# Editing a minibinder against a Chitinivorax isomerase

The target is 5-carboxymethyl-2-hydroxymuconate isomerase from Chitinivorax: MPHLILEYTANLHPHADRQALFHRLHETMMASGEFLLDEIKSRAICLDDYFVGAGGDHHAFAHLKIHMLDKRDGAVMARIAQSLLPVLSEAYQTALTSLQCQICVEVVPIRSDGYFKVVS

The starting design is a 68-residue minibinder: SMVEVVAKAILGVVALRAEVQGEYDRNRAKYSPSKKRNFEESQRASERLLRRLRRQLRRAERAARRAQ

A model of the two together, with the target as the first chain:
Amino acid sequence: MPHLILEYTANLHPHADRQALFHRLHETMMASGEFLLDEIKSRAICLDDYFVGAGGDHHAFAHLKIHMLDKRDGAVMARIAQSLLPVLSEAYQTALTSLQCQICVEVVPIRSDGYFKVVS
Amino acid sequence: SMVEVVAKAILGVVALRAEVQGEYDRNRAKYSPSKKRNFEESQRASERLLRRLRRQLRRAERAARRAQ
Repeated sequence: MPHLILEYTANLHPHADRQALFHRLHETMMASGEFLLDEIKSRAICLDDYFVGAGGDHHAFAHLKIHMLDKRDGAVMARIAQSLLPVLSEAYQTALTSLQCQICVEVVPIRSDGYFKVVS
Repeated sequence: SMVEVVAKAILGVVALRAEVQGEYDRNRAKYSPSKKRNFEESQRASERLLRRLRRQLRRAERAARRAQ
């Protein structure tokens, strides 16, 4: 644990290099002192079907979910998530100026007794 | 605004960094070598992050002034 899940509307696909973004998100997660680098896992999902407000091609969004064990204080979790928002916004800065783009970050707390892993 | 987003992130990182340092100072006798290395790596990473965020803040401030 943790897992970072980026969901983004297809019109954002050319606006960010996702490998470079993951690298910077992982460095930011490390800055918190809460995680071992090799345990941080990221994935991205491109959304072909989406709808915002009344619709239209000018809408876009990127939503980052951070799954982390809830063994830490809620304020700590919130501060970690807040530190990721500028990183994500910088990656999509062109989209923020050329589209009606929304950049969102969310903590998803995970119960420790419901998460299992094997490492080789 | 972008200025507010970045400023809040800086304040949060500073606060979290102080909490991590305090926890380390209170418990360092119990820290394994690997846990000590992780603490040191996180402190270096937070220093780099703060430098980057402060640059980002200045860019956002300049952009906000140009938009006025």

The site has two mostly helical stretches, roughly target Glu27 to Leu37 and Val76 to Leu96, with a loop at Gly33 to Leu36. The binder meets it with two helices. All structures and effects described here come from computation, not experiment. Each step edits the parent, meaning the best design so far.

## Step 1: E19L and L53I

Binder Glu19, in helix 1, forms a salt bridge with target Arg79, while Leu53, in helix 2, rests against target Pro86. The edits are predicted to diminish binding sharply, and the parent stays. The variant cannot be placed reliably. Losing the charge pair may matter, as may putting a β-branched isoleucine in a helix.

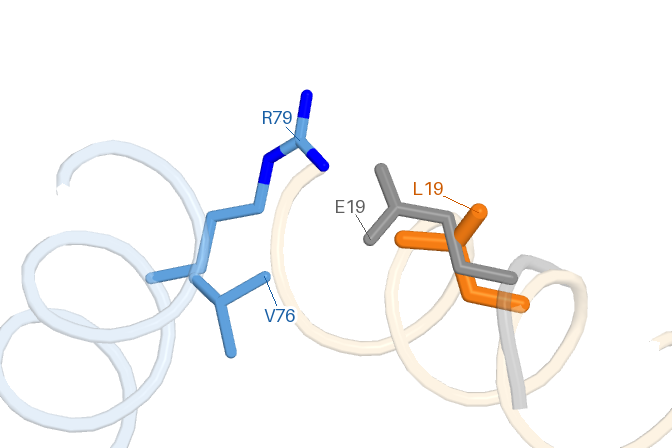
E19L beside target Val76 and Arg79, with the old side chain gray, the new one orange and target residues blue. In every panel, a dashed line is a polar contact in that particular model; the text counts only contacts that most of the models share.

## Step 2: E19L and A45M

The Glu19 edit now accompanies one at binder Ala45, which lies in helix 2 against target Met30 and Ala31. Predicted binding diminishes, so neither is kept. Met45 additionally reaches target Glu27, but Leu19 only grazes target Val76. The extra contact probably cannot repay the lost salt bridge.

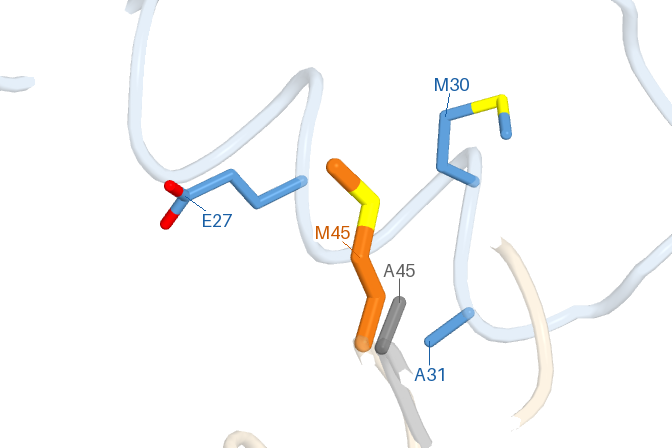
A45M with target Glu27, Met30 and Ala31.

## Step 3: G12V and Q56L

Binder Gly12, in helix 1, just reaches target Arg79. In helix 2, Gln56 contacts target Pro86 and Glu90 and hydrogen-bonds to the proline's backbone. This pair is predicted to diminish binding greatly and is dropped. No dependable complex emerges, but leucine's side chain cannot make that hydrogen bond, which may contribute.

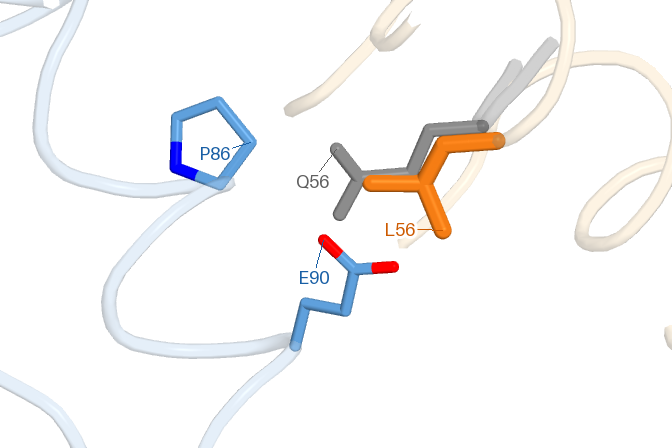
Q56L with target Pro86 and Glu90.

## Step 4: G12A and N38Q

Binder Gly12, near target Arg79, changes along with Asn38, which meets target Leu36 from helix 2. Together the edits are predicted to boost binding, and both enter the parent. Ala12 sits against Arg79, Gln38 keeps the Leu36 contact, and binder Leu16 gains target Ile80. Alanine plausibly fills a small gap and steadies the helix, though the two edits' shares are unknown.

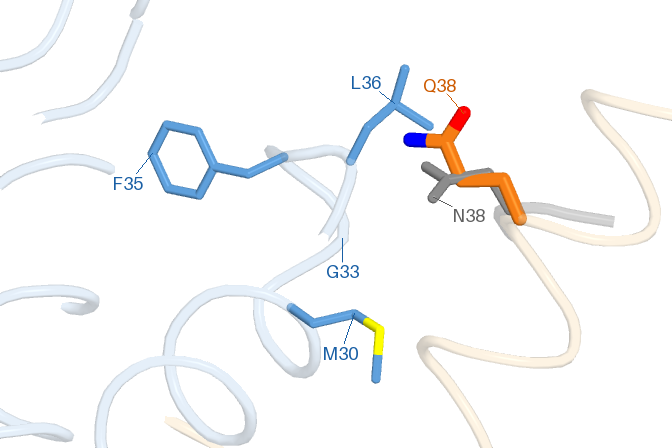
N38Q with target Met30, Gly33, Phe35 and Leu36.

## Step 5: E23K and E41R

Binder Glu23, in helix 1, has no lasting target contact, and Glu41, in helix 2, brushes target Met30. Reversing both charges is predicted to boost binding, and this variant becomes the parent. Neither new side chain touches the target consistently, so contacts do not explain the gain. Longer-range electrostatics is one possibility.

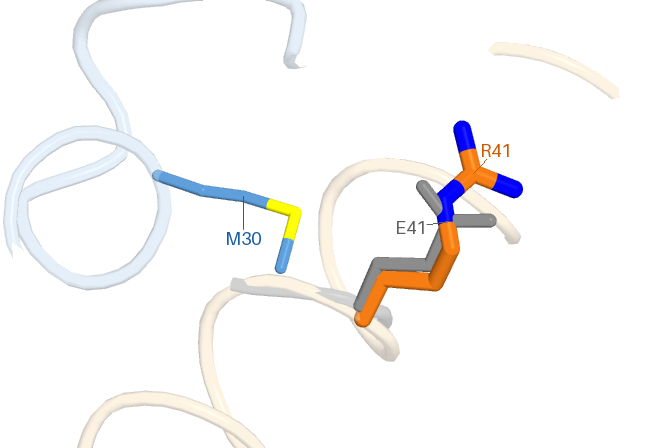
E41R with target Met30.

## Step 6: V20Q and R52H

Binder Val20, in helix 1, skims target Ser32 and Gly33. In helix 2, Arg52 forms a salt bridge with target Glu90 but also presses against the like-charged target Arg24. The result is a predicted boost to binding, and both edits carry forward. Gln20 lies against Gly33 and hydrogen-bonds to target Glu34, while His52 hydrogen-bonds to Glu90. The new bond to the loop and relief from charge repulsion could both help.

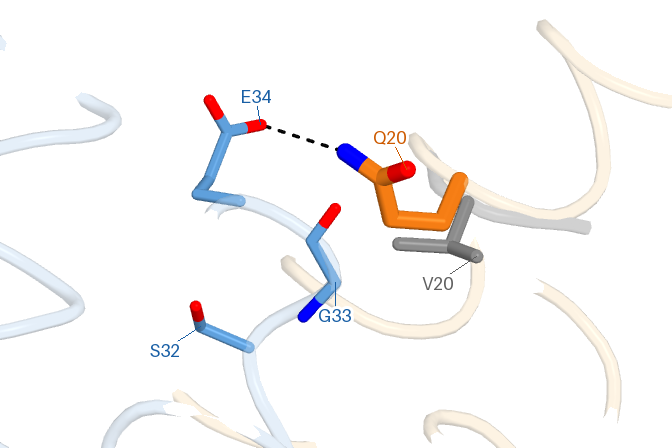
V20Q with target Ser32, Gly33 and Glu34.

## Step 7: A9D and Q20N

Binder Ala9, in helix 1, sits against target Pro86, and Gln20 engages target Gly33 and Glu34. Binding is predicted to diminish steeply, leaving the parent unchanged. With no trustworthy placement, the reasons are tentative: aspartate would bring a charge against a nonpolar ring, and asparagine may fall short of Glu34.

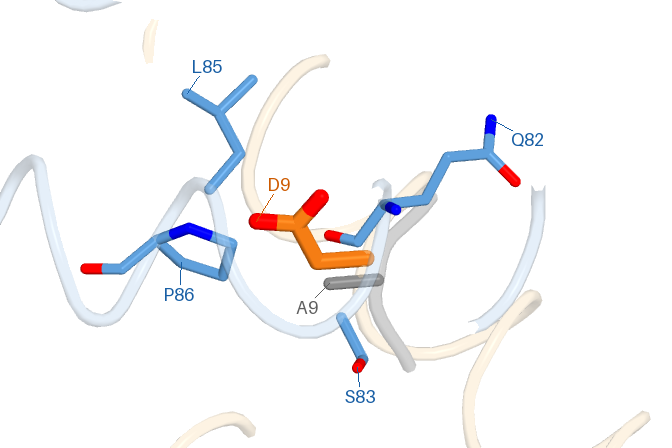
A9D laid onto the parent's pose, with target Gln82, Ser83, Leu85 and Pro86.

## Step 8: Q20I and R41Q

Binder Gln20 hydrogen-bonds to target Glu34, and in this parent Arg41 leans on target Met30. These replacements are predicted to diminish binding and are set aside. Ile20 makes only glancing contact with target Ser32 to Glu34, and Gln41 has no steady partner. Either lost interaction could account for the decline.

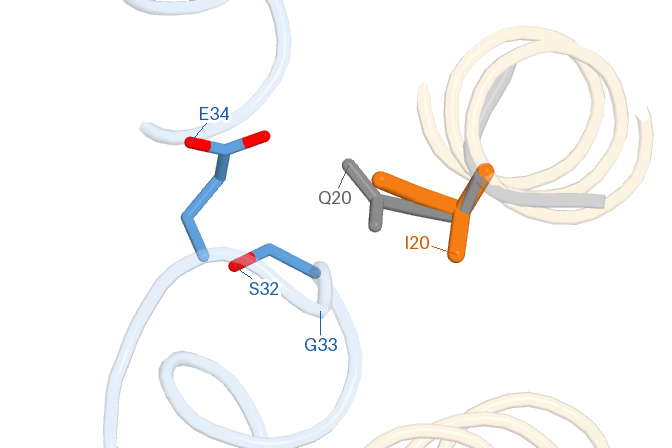
Q20I with target Ser32, Gly33 and Glu34.

## Step 9: A12G and L16V

Binder Ala12 touches target Arg79, while Leu16, a turn along helix 1, nestles among target Ser32, Val76, Arg79 and Ile80. Shrinking both is predicted to diminish binding severely, so the parent stands. The variant's position is uncertain. Since the starting design docks with Gly12, suspicion falls more on valine, which may underfill the leucine's pocket.

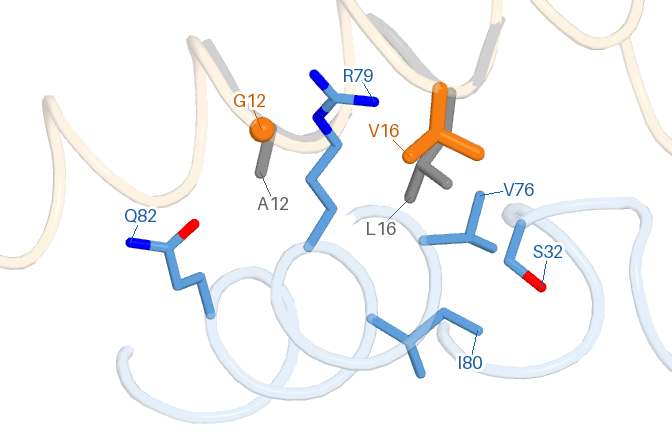
L16V and A12G laid onto the parent's pose, with target Ser32, Val76, Arg79, Ile80 and Gln82.

## Step 10: A9E and E19L

Binder Ala9 contacts target Pro86, and Glu19 pairs with target Arg79. Predicted binding diminishes greatly, and both edits are discarded. No reliable arrangement is found. A variant with E19L still docks in step 2, hinting that a larger, charged residue at position 9 adds its own cost, though the backgrounds differ.

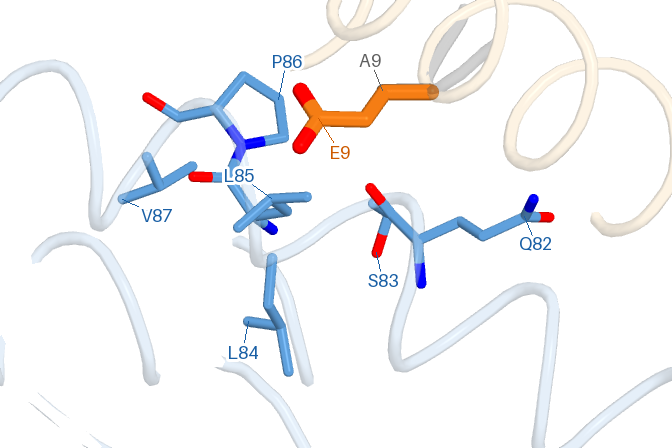
A9E laid onto the parent's pose, with target Gln82 through Val87.

## Step 11: L16Y and A45Y

Binder Leu16 spans target Ser32, Val76, Arg79 and Ile80, and Ala45 faces target Ala31. The two tyrosines are predicted to diminish binding strongly and are not retained. The complex is too uncertain to read contacts from. Either ring may be too bulky for a place where the helices approach closely.

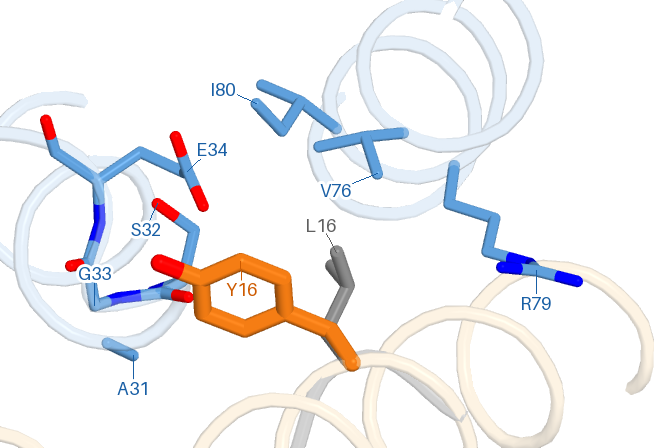
L16Y laid onto the parent's pose, with target Ala31 through Glu34, Val76, Arg79 and Ile80.

## Step 12: K8R and Q56A

Binder Lys8, in helix 1, lightly touches target Gln82. Binder Gln56 hydrogen-bonds to the backbone of target Pro86 and contacts Glu90. This combination is predicted to diminish binding, and the parent remains.

Arg8 stays marginal, while Ala56 loses the hydrogen bond and hardly reaches Glu90. Binder His52 gains packing against Glu90, but binder Met2, Val5 and Leu16 lose their contacts with target Ser89, Pro86 and Val76, respectively. Gln56 may therefore help seat the whole binder.

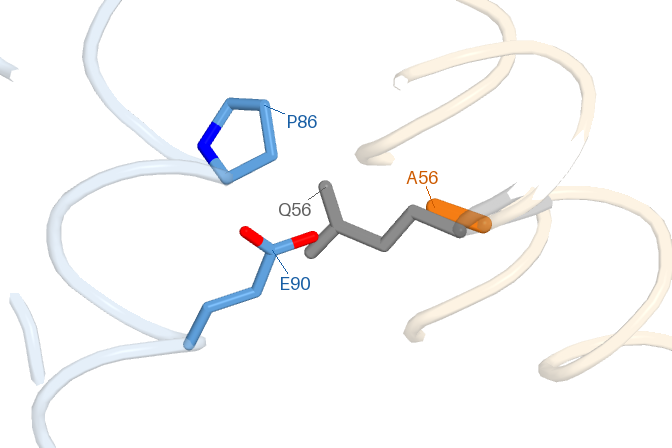
Q56A with target Pro86 and Glu90.

## Step 13: L16F and E19D

Binder Leu16 and Glu19 both engage target Arg79, one through packing and the other through charge. Here binding is predicted to diminish sharply, and neither edit survives. The modelled placement is doubtful. Phenylalanine may crowd the pocket, and aspartate, although still negative, may be too short for the salt bridge.

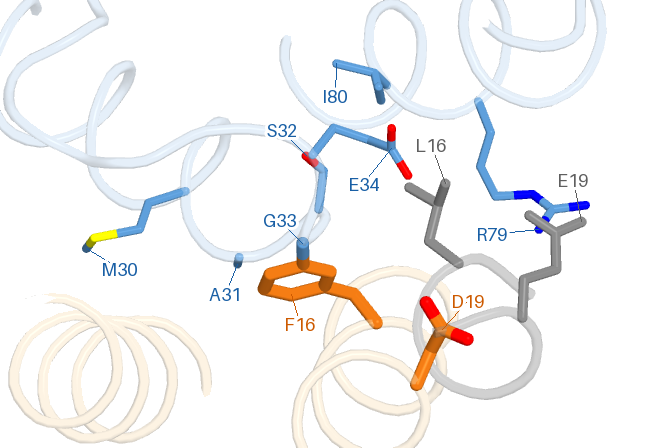
L16F and E19D with target Met30 through Glu34, Arg79 and Ile80.

## Step 14: A12V and H52Q

Binder Ala12 rests on target Arg79, and His52 hydrogen-bonds to target Glu90. The pair is predicted to diminish binding, so the parent is kept. Val12 touches target Gln82 as well as Arg79, but Gln52 merely brushes target Arg24, Val87 and Glu90. Binder Val5, Ala15 and Leu16 lose their respective contacts with target Pro86, Arg79 and Ser32. Valine may nudge helix 1 outward, an effect that cannot be separated from the lost hydrogen bond.

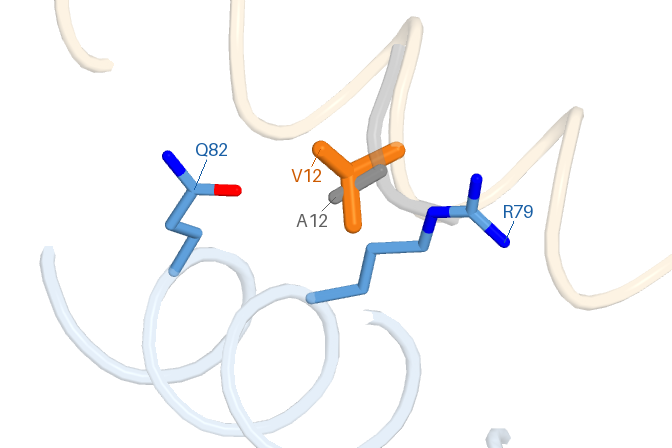
A12V with target Arg79 and Gln82.

## Step 15: A9L and L49Q

Binder Ala9 abuts target Pro86, while Leu49, in helix 2, covers target Thr28. The edits are predicted to diminish binding heavily and are left behind. No clear binding mode results. Leucine at position 9 is uncharged, so size could be the trouble there, but the polar Gln49 may also give up useful packing.

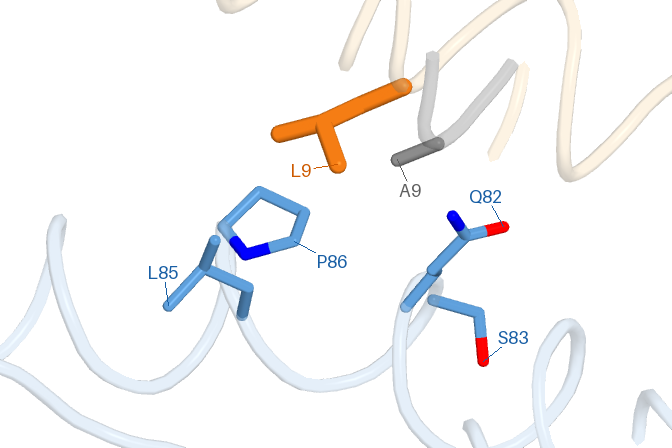
A9L with target Gln82, Ser83, Leu85 and Pro86.

## Step 16: A45K and H52K

Binder Ala45 meets target Ala31, and His52 bonds to target Glu90. With two lysines, predicted binding diminishes steeply, and the parent holds. The variant has no well-defined position. Lys45 might bury a charge, while Lys52 might revive the repulsion with target Arg24.

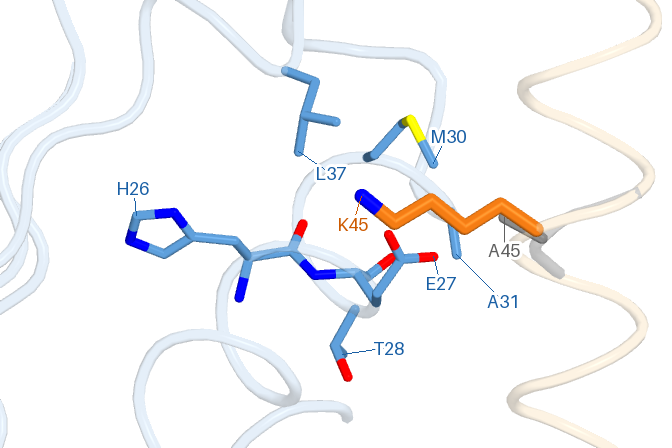
A45K laid onto the parent's pose, with target His26, Glu27, Thr28, Met30, Ala31 and Leu37.

## Step 17: A9T and S42K

Binder Ala9 lies against target Pro86, and Ser42, in helix 2, grazes target Met30, Ala31 and Gly33. These edits are predicted to diminish binding greatly and are not adopted. The new contacts cannot be read reliably. Every replacement of Ala9 fares this way, suggesting little spare room there, although each comes with a second edit.

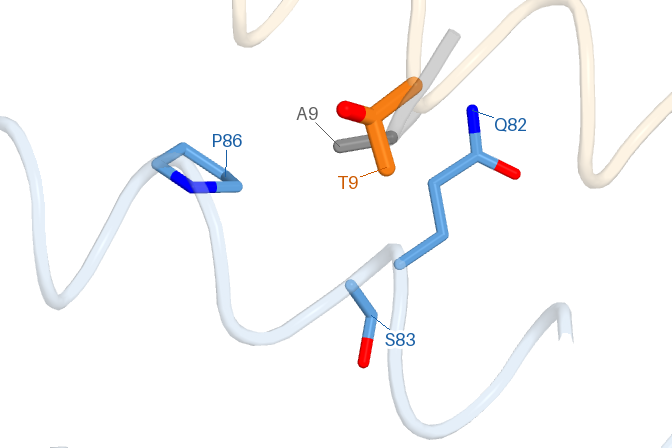
A9T with target Gln82, Ser83 and Pro86.

## The final design and what the target wants

The best design comes from step 6. It carries G12A, V20Q, E23K, N38Q, E41R and R52H, which together are predicted to boost binding greatly over the start, and its interface is modelled with confidence.

Its sequence is: SMVEVVAKAILAVVALRAEQQGKYDRNRAKYSPSKKRQFERSQRASERLLRHLRRQLRRAERAARRAQ

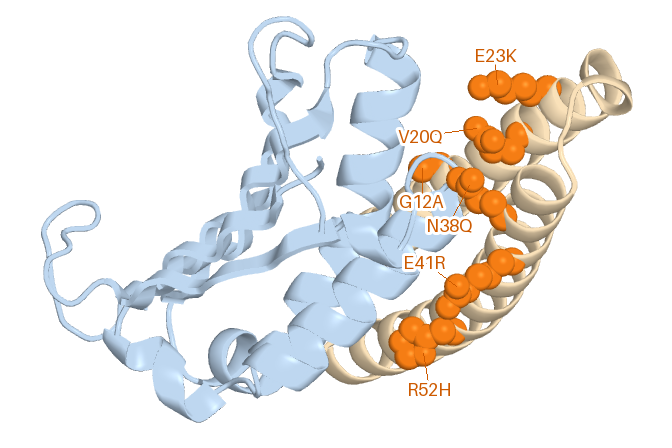
The whole final complex, with the target pale blue, the binder pale orange and side chains that differ from the start as orange spheres.

Because edits come in pairs, preferences at single positions are inferences. On binder helix 1, the predictions favor small alanines at 9 and 12, against target Pro86 and Arg79. They favor leucine at 16, between the target's two stretches, glutamate at 19 to pair with Arg79, and glutamine at 20 to reach target Glu34.

On helix 2, they favor nonpolar Ala45, Leu49 and Leu53 against target Ala31, Thr28 and Pro86, with hydrogen bonds from His52 to target Glu90 and from Gln56 to the Pro86 backbone. Binder Gln38 and Arg41 extend the contact to target Leu36 and Met30. Binder Arg48 and Arg59, never edited, add salt bridges to target Glu27 and Glu90.

The predictions disfavor anything tried that is larger than alanine at binder position 9, valine at 12, valine or aromatics at 16, and bulky or charged residues at 45. They also argue against a positive charge at 52, near target Arg24, and against shortening the polar side chains at 19, 20 and 56 or making them nonpolar.